Scientist: The surface this minibinder covers is a patch of helices, with adjoining strand and loop, on large ribosomal subunit protein uL13 from Candidatus Micrarchaeota.

The target is: MKVIDGTNLVMGRMGAKTAKYLLNGEEVVILNAEKIAIVGRTEQIVGKYWNRRQRKDKAHPENSAKTPRRPDMFVKRVIRGMLPFKKTRGRKAYKGLRVYIGEPAEFKDKAREDLSRISCLNVKSRYIEVGKVCERLGYNKGV

The starting binder is: GKYSDEEIMDMIRAFLKYSYGKPPDEKPTKEELEEFLENFKDSDVYEDAKDFLKEKYPEYFPDQ

Folding the sequences together gives this model.
Amino acid sequence: MKVIDGTNLVMGRMGAKTAKYLLNGEEVVILNAEKIAIVGRTEQIVGKYWNRRQRKDKAHPENSAKTPRRPDMFVKRVIRGMLPFKKTRGRKAYKGLRVYIGEPAEFKDKAREDLSRISCLNVKSRYIEVGKVCERLGYNKGV
Amino acid sequence: GKYSDEEIMDMIRAFLKYSYGKPPDEKPTKEELEEFLENFKDSDVYEDAKDFLKEKYPEYFPDQ
């Protein structure tokens, strides 16, 4: 089992590593999904997902699947896109993935993978955290 | 191979979008594709992706 702290990690780089682990038969746990970085300009990223949620596609109901508003489900959907999900192997790999908002107590003392090379602190481009994207789409953490 | 060209291209597109913010029609750099390959090293995705990239971008990946 691999435990990944998503804080300051670039979504695409972290997602590719996660997909490799899953396809090799490993389970992966991702913590702090809301703190994962998406590279790009905030308004372009948010506007794209806002427009997708507003579309009505009656001819293809299966394509009307909404972008998740929860950070954990958002990250899980992105990683699914990096798996060969039409194949049984891709579906089995996806079942090995668990994604969390924050850090559940059961993982507090678990050793974390060292993925510092894929930190957003090394990018020269603009980025936005997953939590902020989801917040703009209507996600409320609850109080 | 175990992965179709479409599956490999979909993985590359998702990687580029979420790592570099690239639109789907922008040509990747060699360095971006090398990073994609490195992320899948020691997997069967790696072997199929190498074959795909040699065919799609022979200017970046000469036969070695």
């Amino acid at each position: 089992m691999k435990v990944i702290d998503g804080t300051n990690l670039v979504m695409g780089r972290m997602g590719a590593k996660t997909a490799k682990y899953l396809l090799n038969g490993e389970e992966v746990v991702i913590l702090n999904a809301e703190k994962i970085a998406i590279v790009g300009r905030t308004e372009q990223i948010v506007g794209k997902y806002w427009n997708r949620r507003q579309r009505k596609d009656k001819a293809h109901p299966e394509n009307s699947a909404k972008t998740p508003r929860r950070p954990d489900m958002f990250v899980k959907r992105v990683i699914r896109g990096m798996l060969p999900f039409k194949k049984t192997r891709g579906r089995k790999a996806y079942k090995g993935l668990r994604v969390y908002i924050g850090e559940p107590a059961e993982f507090k003392d678990k050793a974390r993978e060292d993925l510092s090379r894929i930190s957003c602190l090394n990018v020269k481009s603009r980025y936005i955290e997953v939590g902020k994207v989801c917040e703009r789409l209507g996600y409320n953490k609850g109080v | 191979g175990k992965y179709s060209d479409e599956e490999i291209m979909d993985m590359i597109r998702a990687f580029l979008k979420y790592s570099y913010g690239k639109p789907p029609d922008e040509k990747p750099t060699k360095e971006e594709l090398e990073e994609f390959l490195e992320n899948f090293k020691d997997s069967d995705v790696y072997e199929d992706a190498k074959d795909f990239l040699k065919e799609k971008y022979p200017e970046y990946f000469p036969d070695q």

How do they meet?

Colleague: The binder's first helix lies along target G12, R13, M82 and P84, and its second against R13, A16 and K20. Every structure and binding outcome here is a prediction from a modeled complex, not a measurement. Each mutant is compared with the template, the best design so far.

Scientist: Binder Y20 hydrogen-bonds to target R13. What does Y20->E do?

Colleague: It scores below the template. Glutamate forms a salt bridge with R13, but an exposed ion pair competes with water and may be worth less than the tyrosine it replaces.

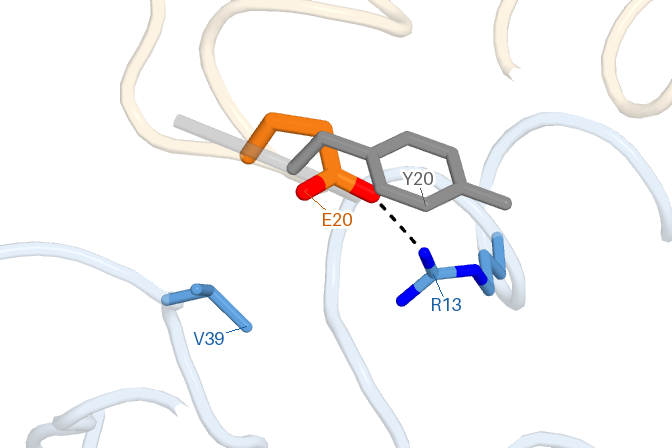
Y20->E near target R13 and V39, with the old side chain gray, the new one orange and target residues blue. In every panel, a dashed line is a polar contact in that particular model; the discussion ignores those that don't recur across predictions.

Scientist: Binder S19 rests on target G12 and hydrogen-bonds to the R13 backbone. And S19->Q?

Colleague: That mutant scores below the template. Glutamine bonds to the backbone of both residues, but binder Y20 loses its bond to R13. The longer side chain probably disturbs a close fit.

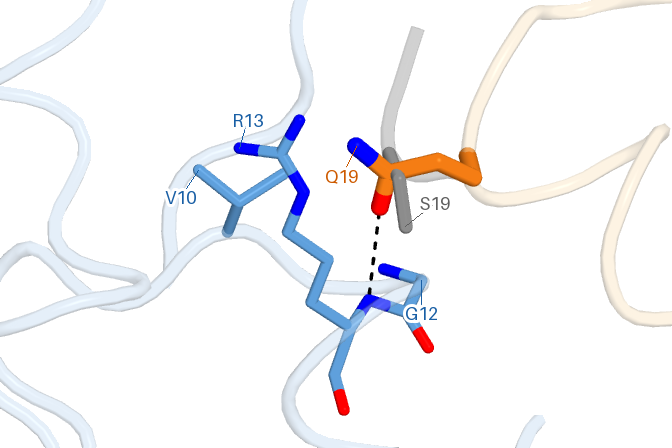
S19->Q beside target V10, G12 and R13.

Scientist: What about E7->I? The glutamate touches target P84 and K87, forming a salt bridge with the lysine.

Colleague: It scores above the template and replaces it. Isoleucine keeps both contacts without the bridge, while binder E6 pairs with target K86, binder Y3 reaches K87 and binder M11 reaches L83. Snugger nonpolar contact around the proline may explain the gain.

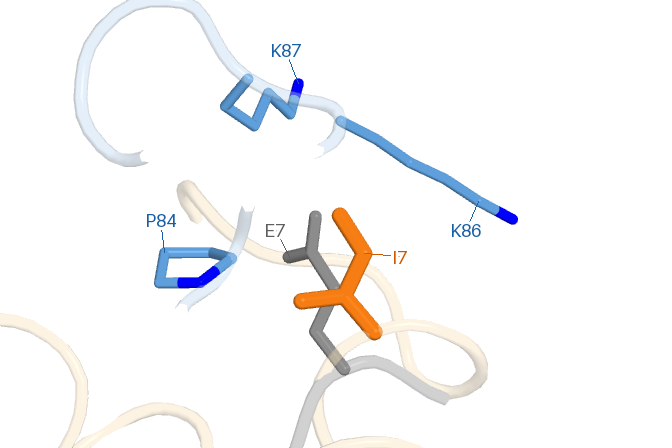
E7->I with target P84, K86 and K87.

Scientist: Binder A14 now sits against target G81. How does A14->V fare?

Colleague: The mutant scores above the template, so V14 is carried forward with I7. Valine touches both G81 and M82. Glycine has no side chain, which likely leaves room for the extra methyl groups to fill.

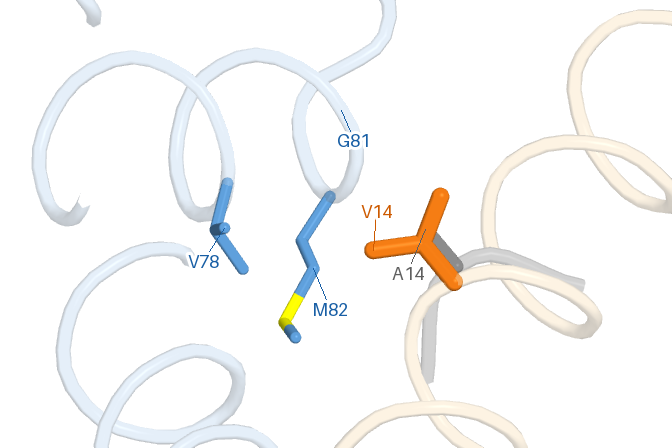
A14->V facing target V78, G81 and M82.

Scientist: In the third helix, binder D44 lies against target R89 and makes a salt bridge with it. What happens with D44->N?

Colleague: The design scores below the template. Asparagine only grazes R89. Since the two side chains are similar in shape, the missing charge is the likely cause.

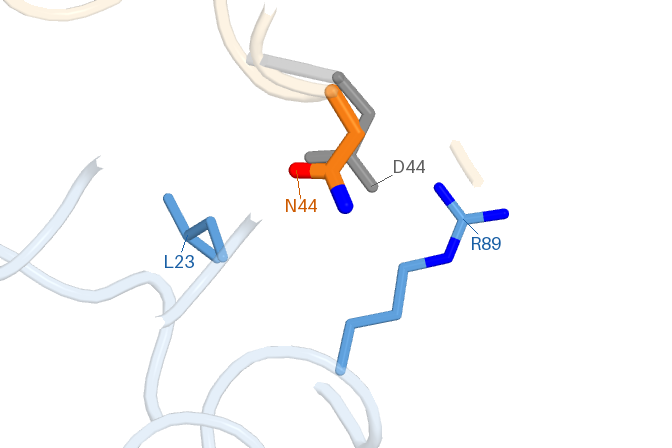
D44->N near target L23 and R89.

Scientist: Binder N39, in the second helix, touches target A16. What about N39->Q?

Colleague: It scores about level with the template, which stays. Glutamine reaches R13 as well as A16. Elsewhere some contacts appear while others with target K86 and K87 vanish, so the changes may cancel.

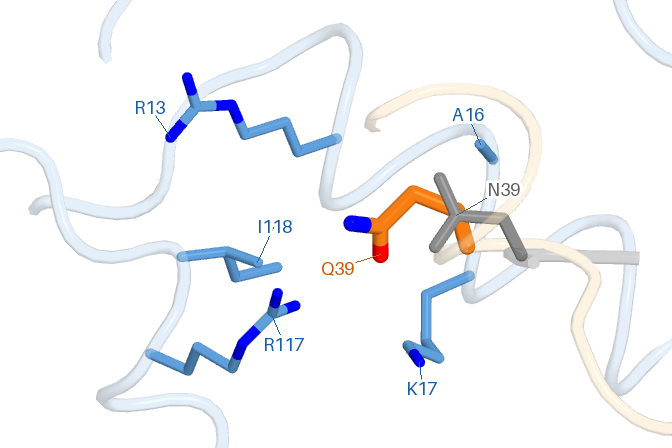
N39->Q among target R13, A16, K17 and I118.

Scientist: Take S19->G, at the serine that meets target G12 and the R13 backbone.

Colleague: This one scores below the template. Glycine loses the hydrogen bond and only skims the surface, and it also tends to loosen helices. Given the glutamine result, the site seems to suit a small side chain that can still bond.

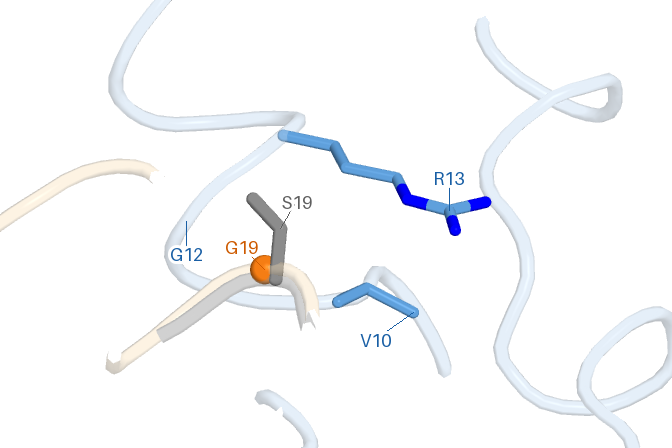
S19->G beside target V10, G12 and R13.

Scientist: And N39->L, replacing the asparagine against target A16?

Colleague: Leucine scores above the template and is kept. It touches R13 and A16, and binder F40 gains contact with target K20. Glutamine reaches R13 and A16 without benefit, so the advantage probably comes from laying a nonpolar group against the alanine and the arginine's hydrocarbon stem.

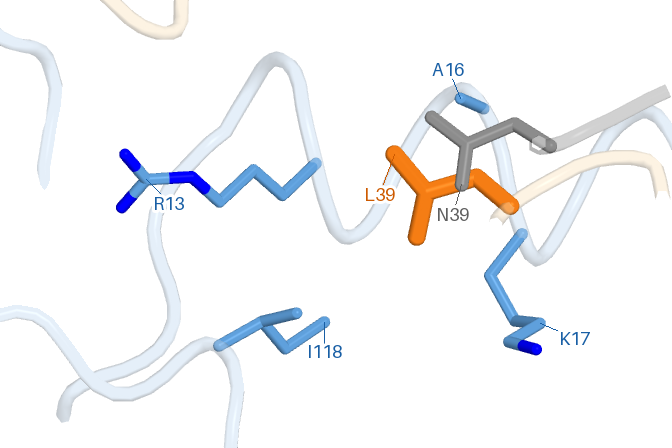
N39->L among target R13, A16, K17 and I118.

Scientist: Binder V45 only brushes target L23. What does V45->I give?

Colleague: A mutant that scores below the template. Isoleucine makes no lasting target contact, and the bond from binder D42's backbone to target N24 disappears. That bond also goes in mutants that do no harm, so the contacts leave this result unexplained.

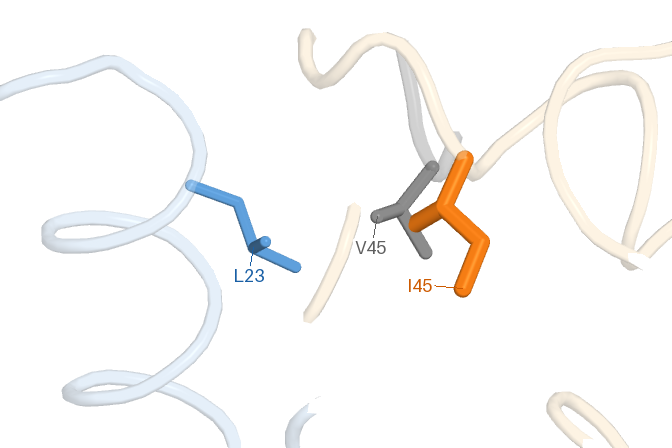
V45->I near target L23.

Scientist: Binder Y3 lies against target L23, P84 and R89, and hydrogen-bonds to R89. How about Y3->T?

Colleague: It scores far below the template. Threonine has no stable contact with the target. It is presumably too short to span the gap that the ring fills, leaving this end of the binder poorly anchored.

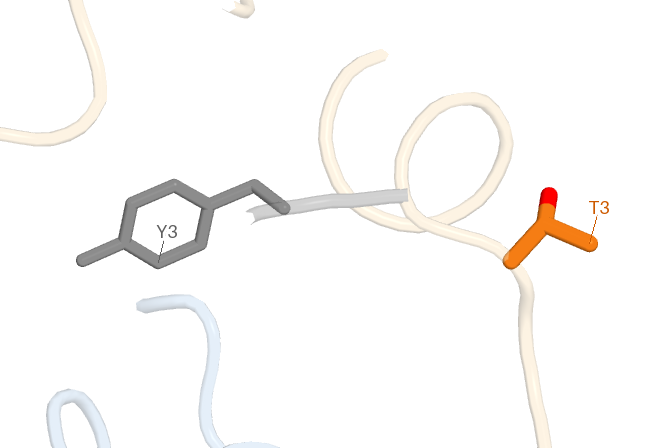
Y3->T, with the old binder overlaid on the new pose and no target residue near enough to draw.

Scientist: Binder S43, in a loop, makes glancing contact with target K20 and N24. What is predicted for S43->D?

Colleague: The mutant scores far below the template. Aspartate touches K20 without forming a salt bridge, the binder shifts position, and the bond from its D42 backbone to N24 is lost. Perhaps the loop cannot seat a larger, charged group here.

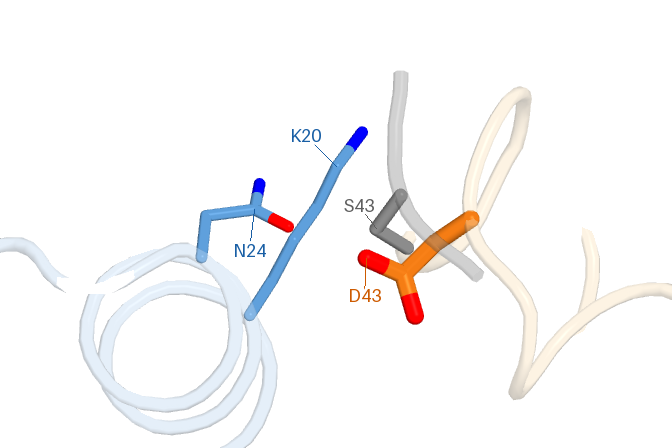
S43->D next to target K20 and N24.

Scientist: Binder K17 has only slight contact with target V39 and Y49. And K17->I?

Colleague: There is little change, and the template stands. Isoleucine picks up target I45, but that contact is probably too peripheral to matter.

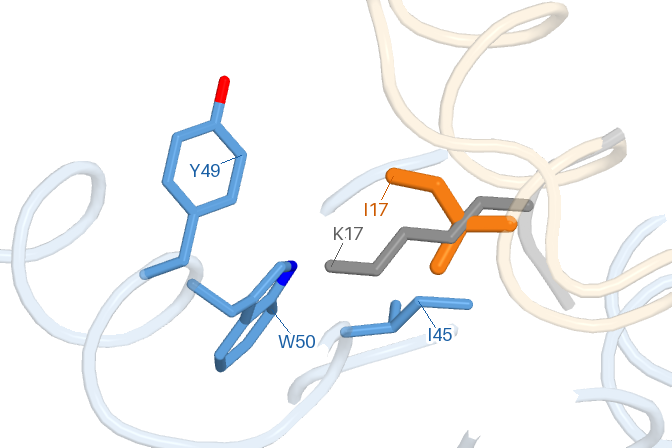
K17->I near target I45, Y49 and W50.

Scientist: Binder Y18 nestles against target M11, I38 and V78, with a backbone-to-backbone hydrogen bond to G12. What does Y18->T do?

Colleague: Threonine scores below the template. It still touches target M11 and bonds to the G12 backbone, but loses I38 and V78, likely leaving a hydrophobic pocket underfilled.

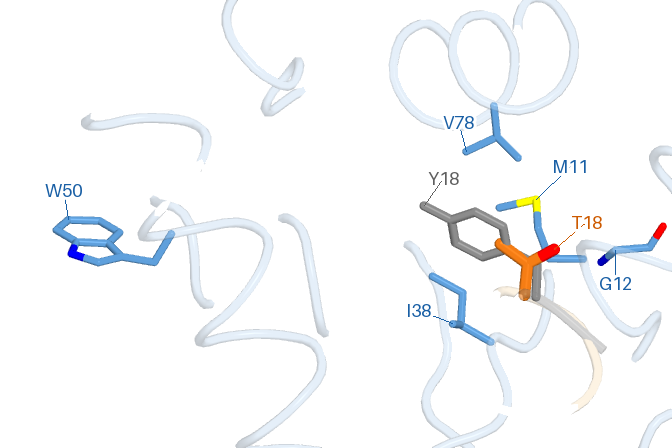
Y18->T with target M11, G12, I38 and V78.

Scientist: Binder K2 sits near target R89, positive beside positive. What about K2->A?

Colleague: The two score about the same, so lysine stays. Alanine removes the like-charge pairing and hardly meets R89. Any repulsion at this terminus appears to be mild.

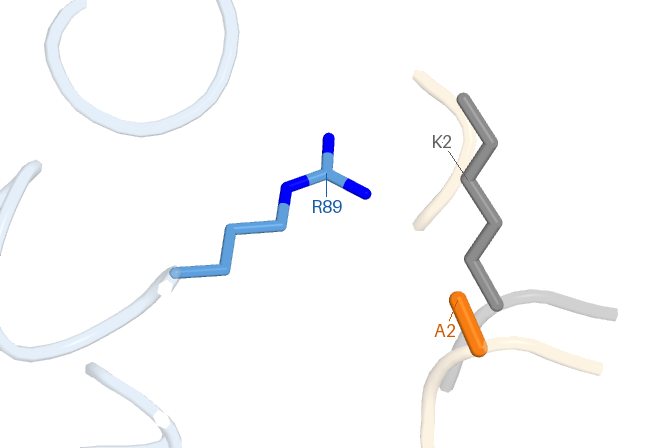
K2->A near target R89.

Scientist: Binder F15 leans on target R13. How does F15->R come out?

Colleague: It scores far below the template, and the model cannot place the binder reliably, so there are no new contacts to trust. Plausibly, trading a central aromatic ring for a positive charge beside R13 both removes packing and adds repulsion.

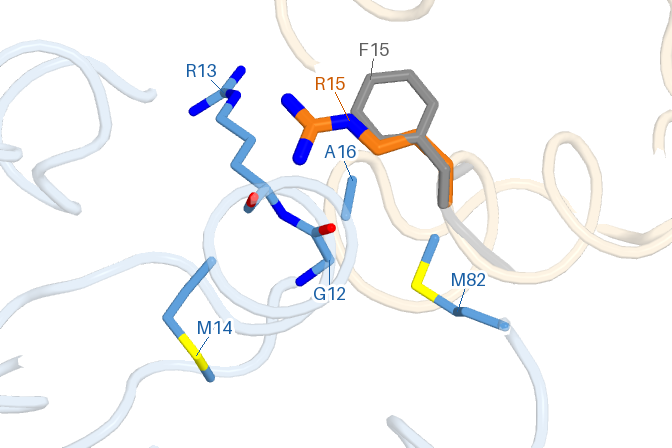
F15->R overlaid on the template's pose, near target G12, R13, A16 and M82.

Scientist: The binder's own M11 contacts target M82. What happens with M11->Q?

Colleague: It scores roughly even with the template and is not adopted. Glutamine keeps the contact and adds a hydrogen bond to the M82 backbone, which may offset its greater polarity.

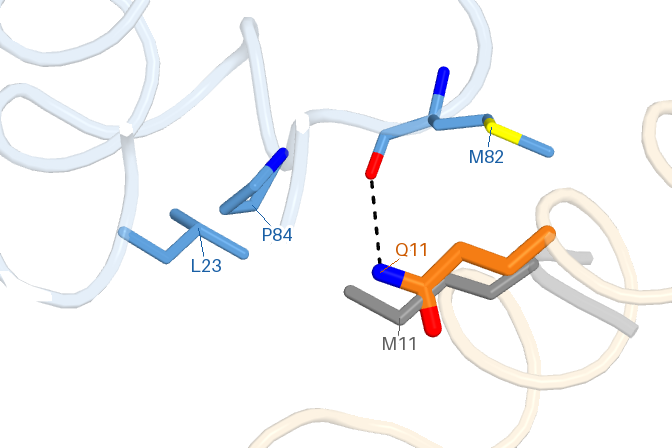
Binder M11->Q with target L23, M82 and P84.

Scientist: Consider Y18->R, at the tyrosine against target M11, I38 and V78.

Colleague: That scores below the template. Arginine retains target M11, V78 and the G12 backbone bond, and hydrogen-bonds to Y49. However, it loses I38 and brings its charge close to target R52, probably a poor trade in a mostly nonpolar pocket.

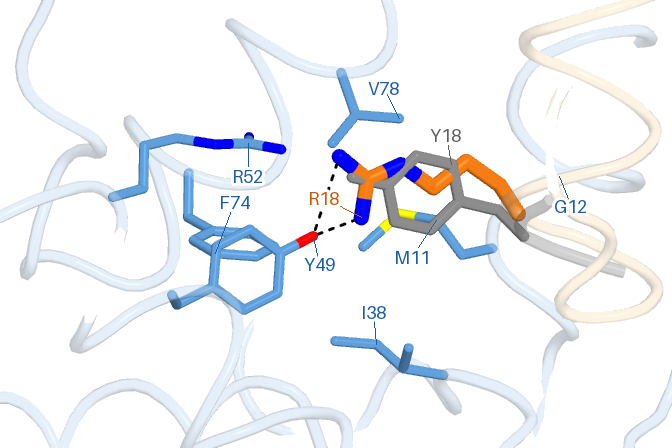
Y18->R among target M11, G12, I38, Y49, R52 and V78.

Scientist: Binder I7 now rests on target P84. What about I7->D?

Colleague: It scores on a par with the template, so isoleucine remains. Aspartate touches P84 and forms a salt bridge with K87. Negative charge is therefore tolerated here, and the earlier gain over glutamate may reflect fit more than polarity, though the surrounding design has also changed since then.

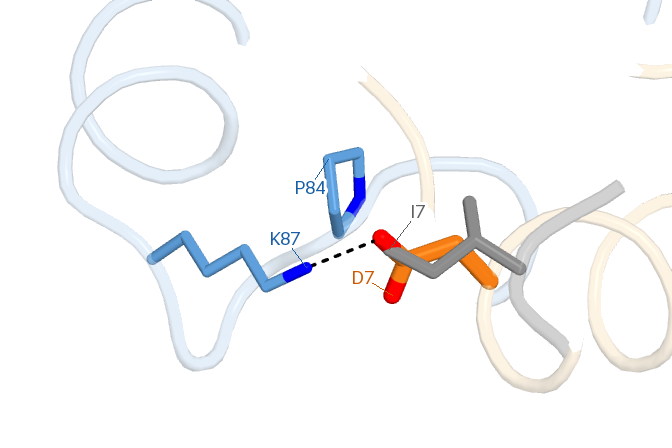
I7->D beside target P84 and K87.

Scientist: And Y18->W, where tyrosine meets target M11, I38 and V78 and bonds through its backbone to G12?

Colleague: The mutant scores above the template and takes its place. Tryptophan preserves those contacts and adds target Y49 and F74. Its broad, uncharged ring system probably fills the pocket better than tyrosine, threonine or arginine can.

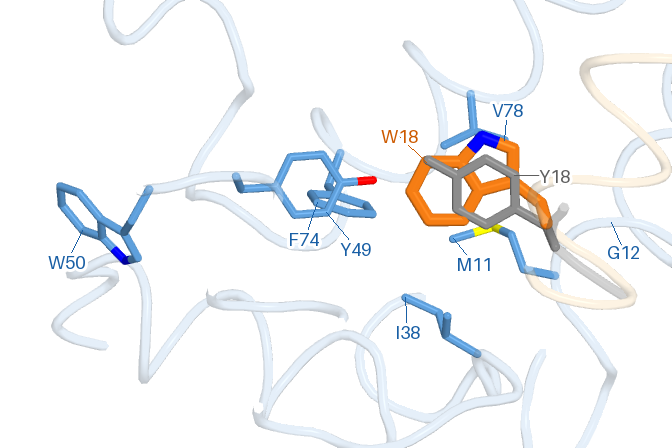
Y18->W among target M11, G12, I38, Y49, F74 and V78.

Scientist: Which design is best overall?

Colleague: The one combining E7->I, A14->V, N39->L and Y18->W. It scores far above the starting binder, and its interface is predicted with confidence.

Its sequence is: GKYSDEIIMDMIRVFLKWSYGKPPDEKPTKEELEEFLELFKDSDVYEDAKDFLKEKYPEYFPDQ

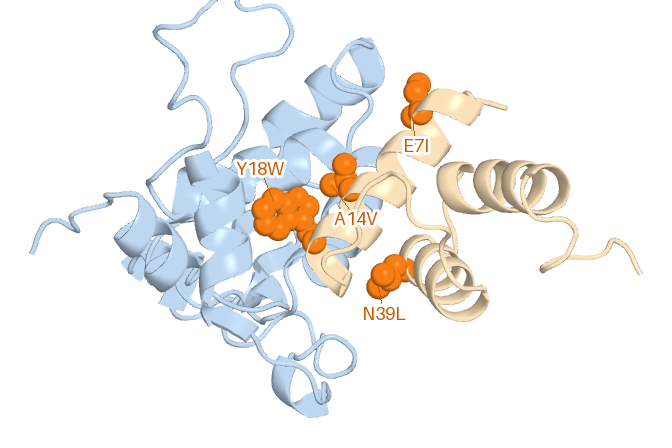
The final complex, with the target pale blue, the binder pale orange and side chains that differ from the start as orange spheres.

Scientist: So what does this target want from a binder?

Colleague: The predictions favor nonpolar side chains sized to their sites. Binder position 18 wants a large aromatic for the pocket of target M11, I38, Y49, F74 and V78. Valine suits position 14, over target G81 and M82, and leucine suits 39, against R13 and A16. The rings of binder Y3, by target P84 and R89, and F15, by G12 and R13, appear to be anchors.

Among the polar contacts, the predictions favor serine at binder position 19 for the R13 backbone, tyrosine at 20 for R13, and a negative charge at 44, near R89. Positions 2, 11 and 17 tolerate the changes tried, and 7 takes isoleucine or aspartate.

They argue against shrinking the aromatics at 3 and 18, putting arginine at 15 or 18 near the target's own arginines, and introducing aspartate at 43 or isoleucine at 45. On this positively charged surface, a new salt bridge alone is no assurance of better predicted binding.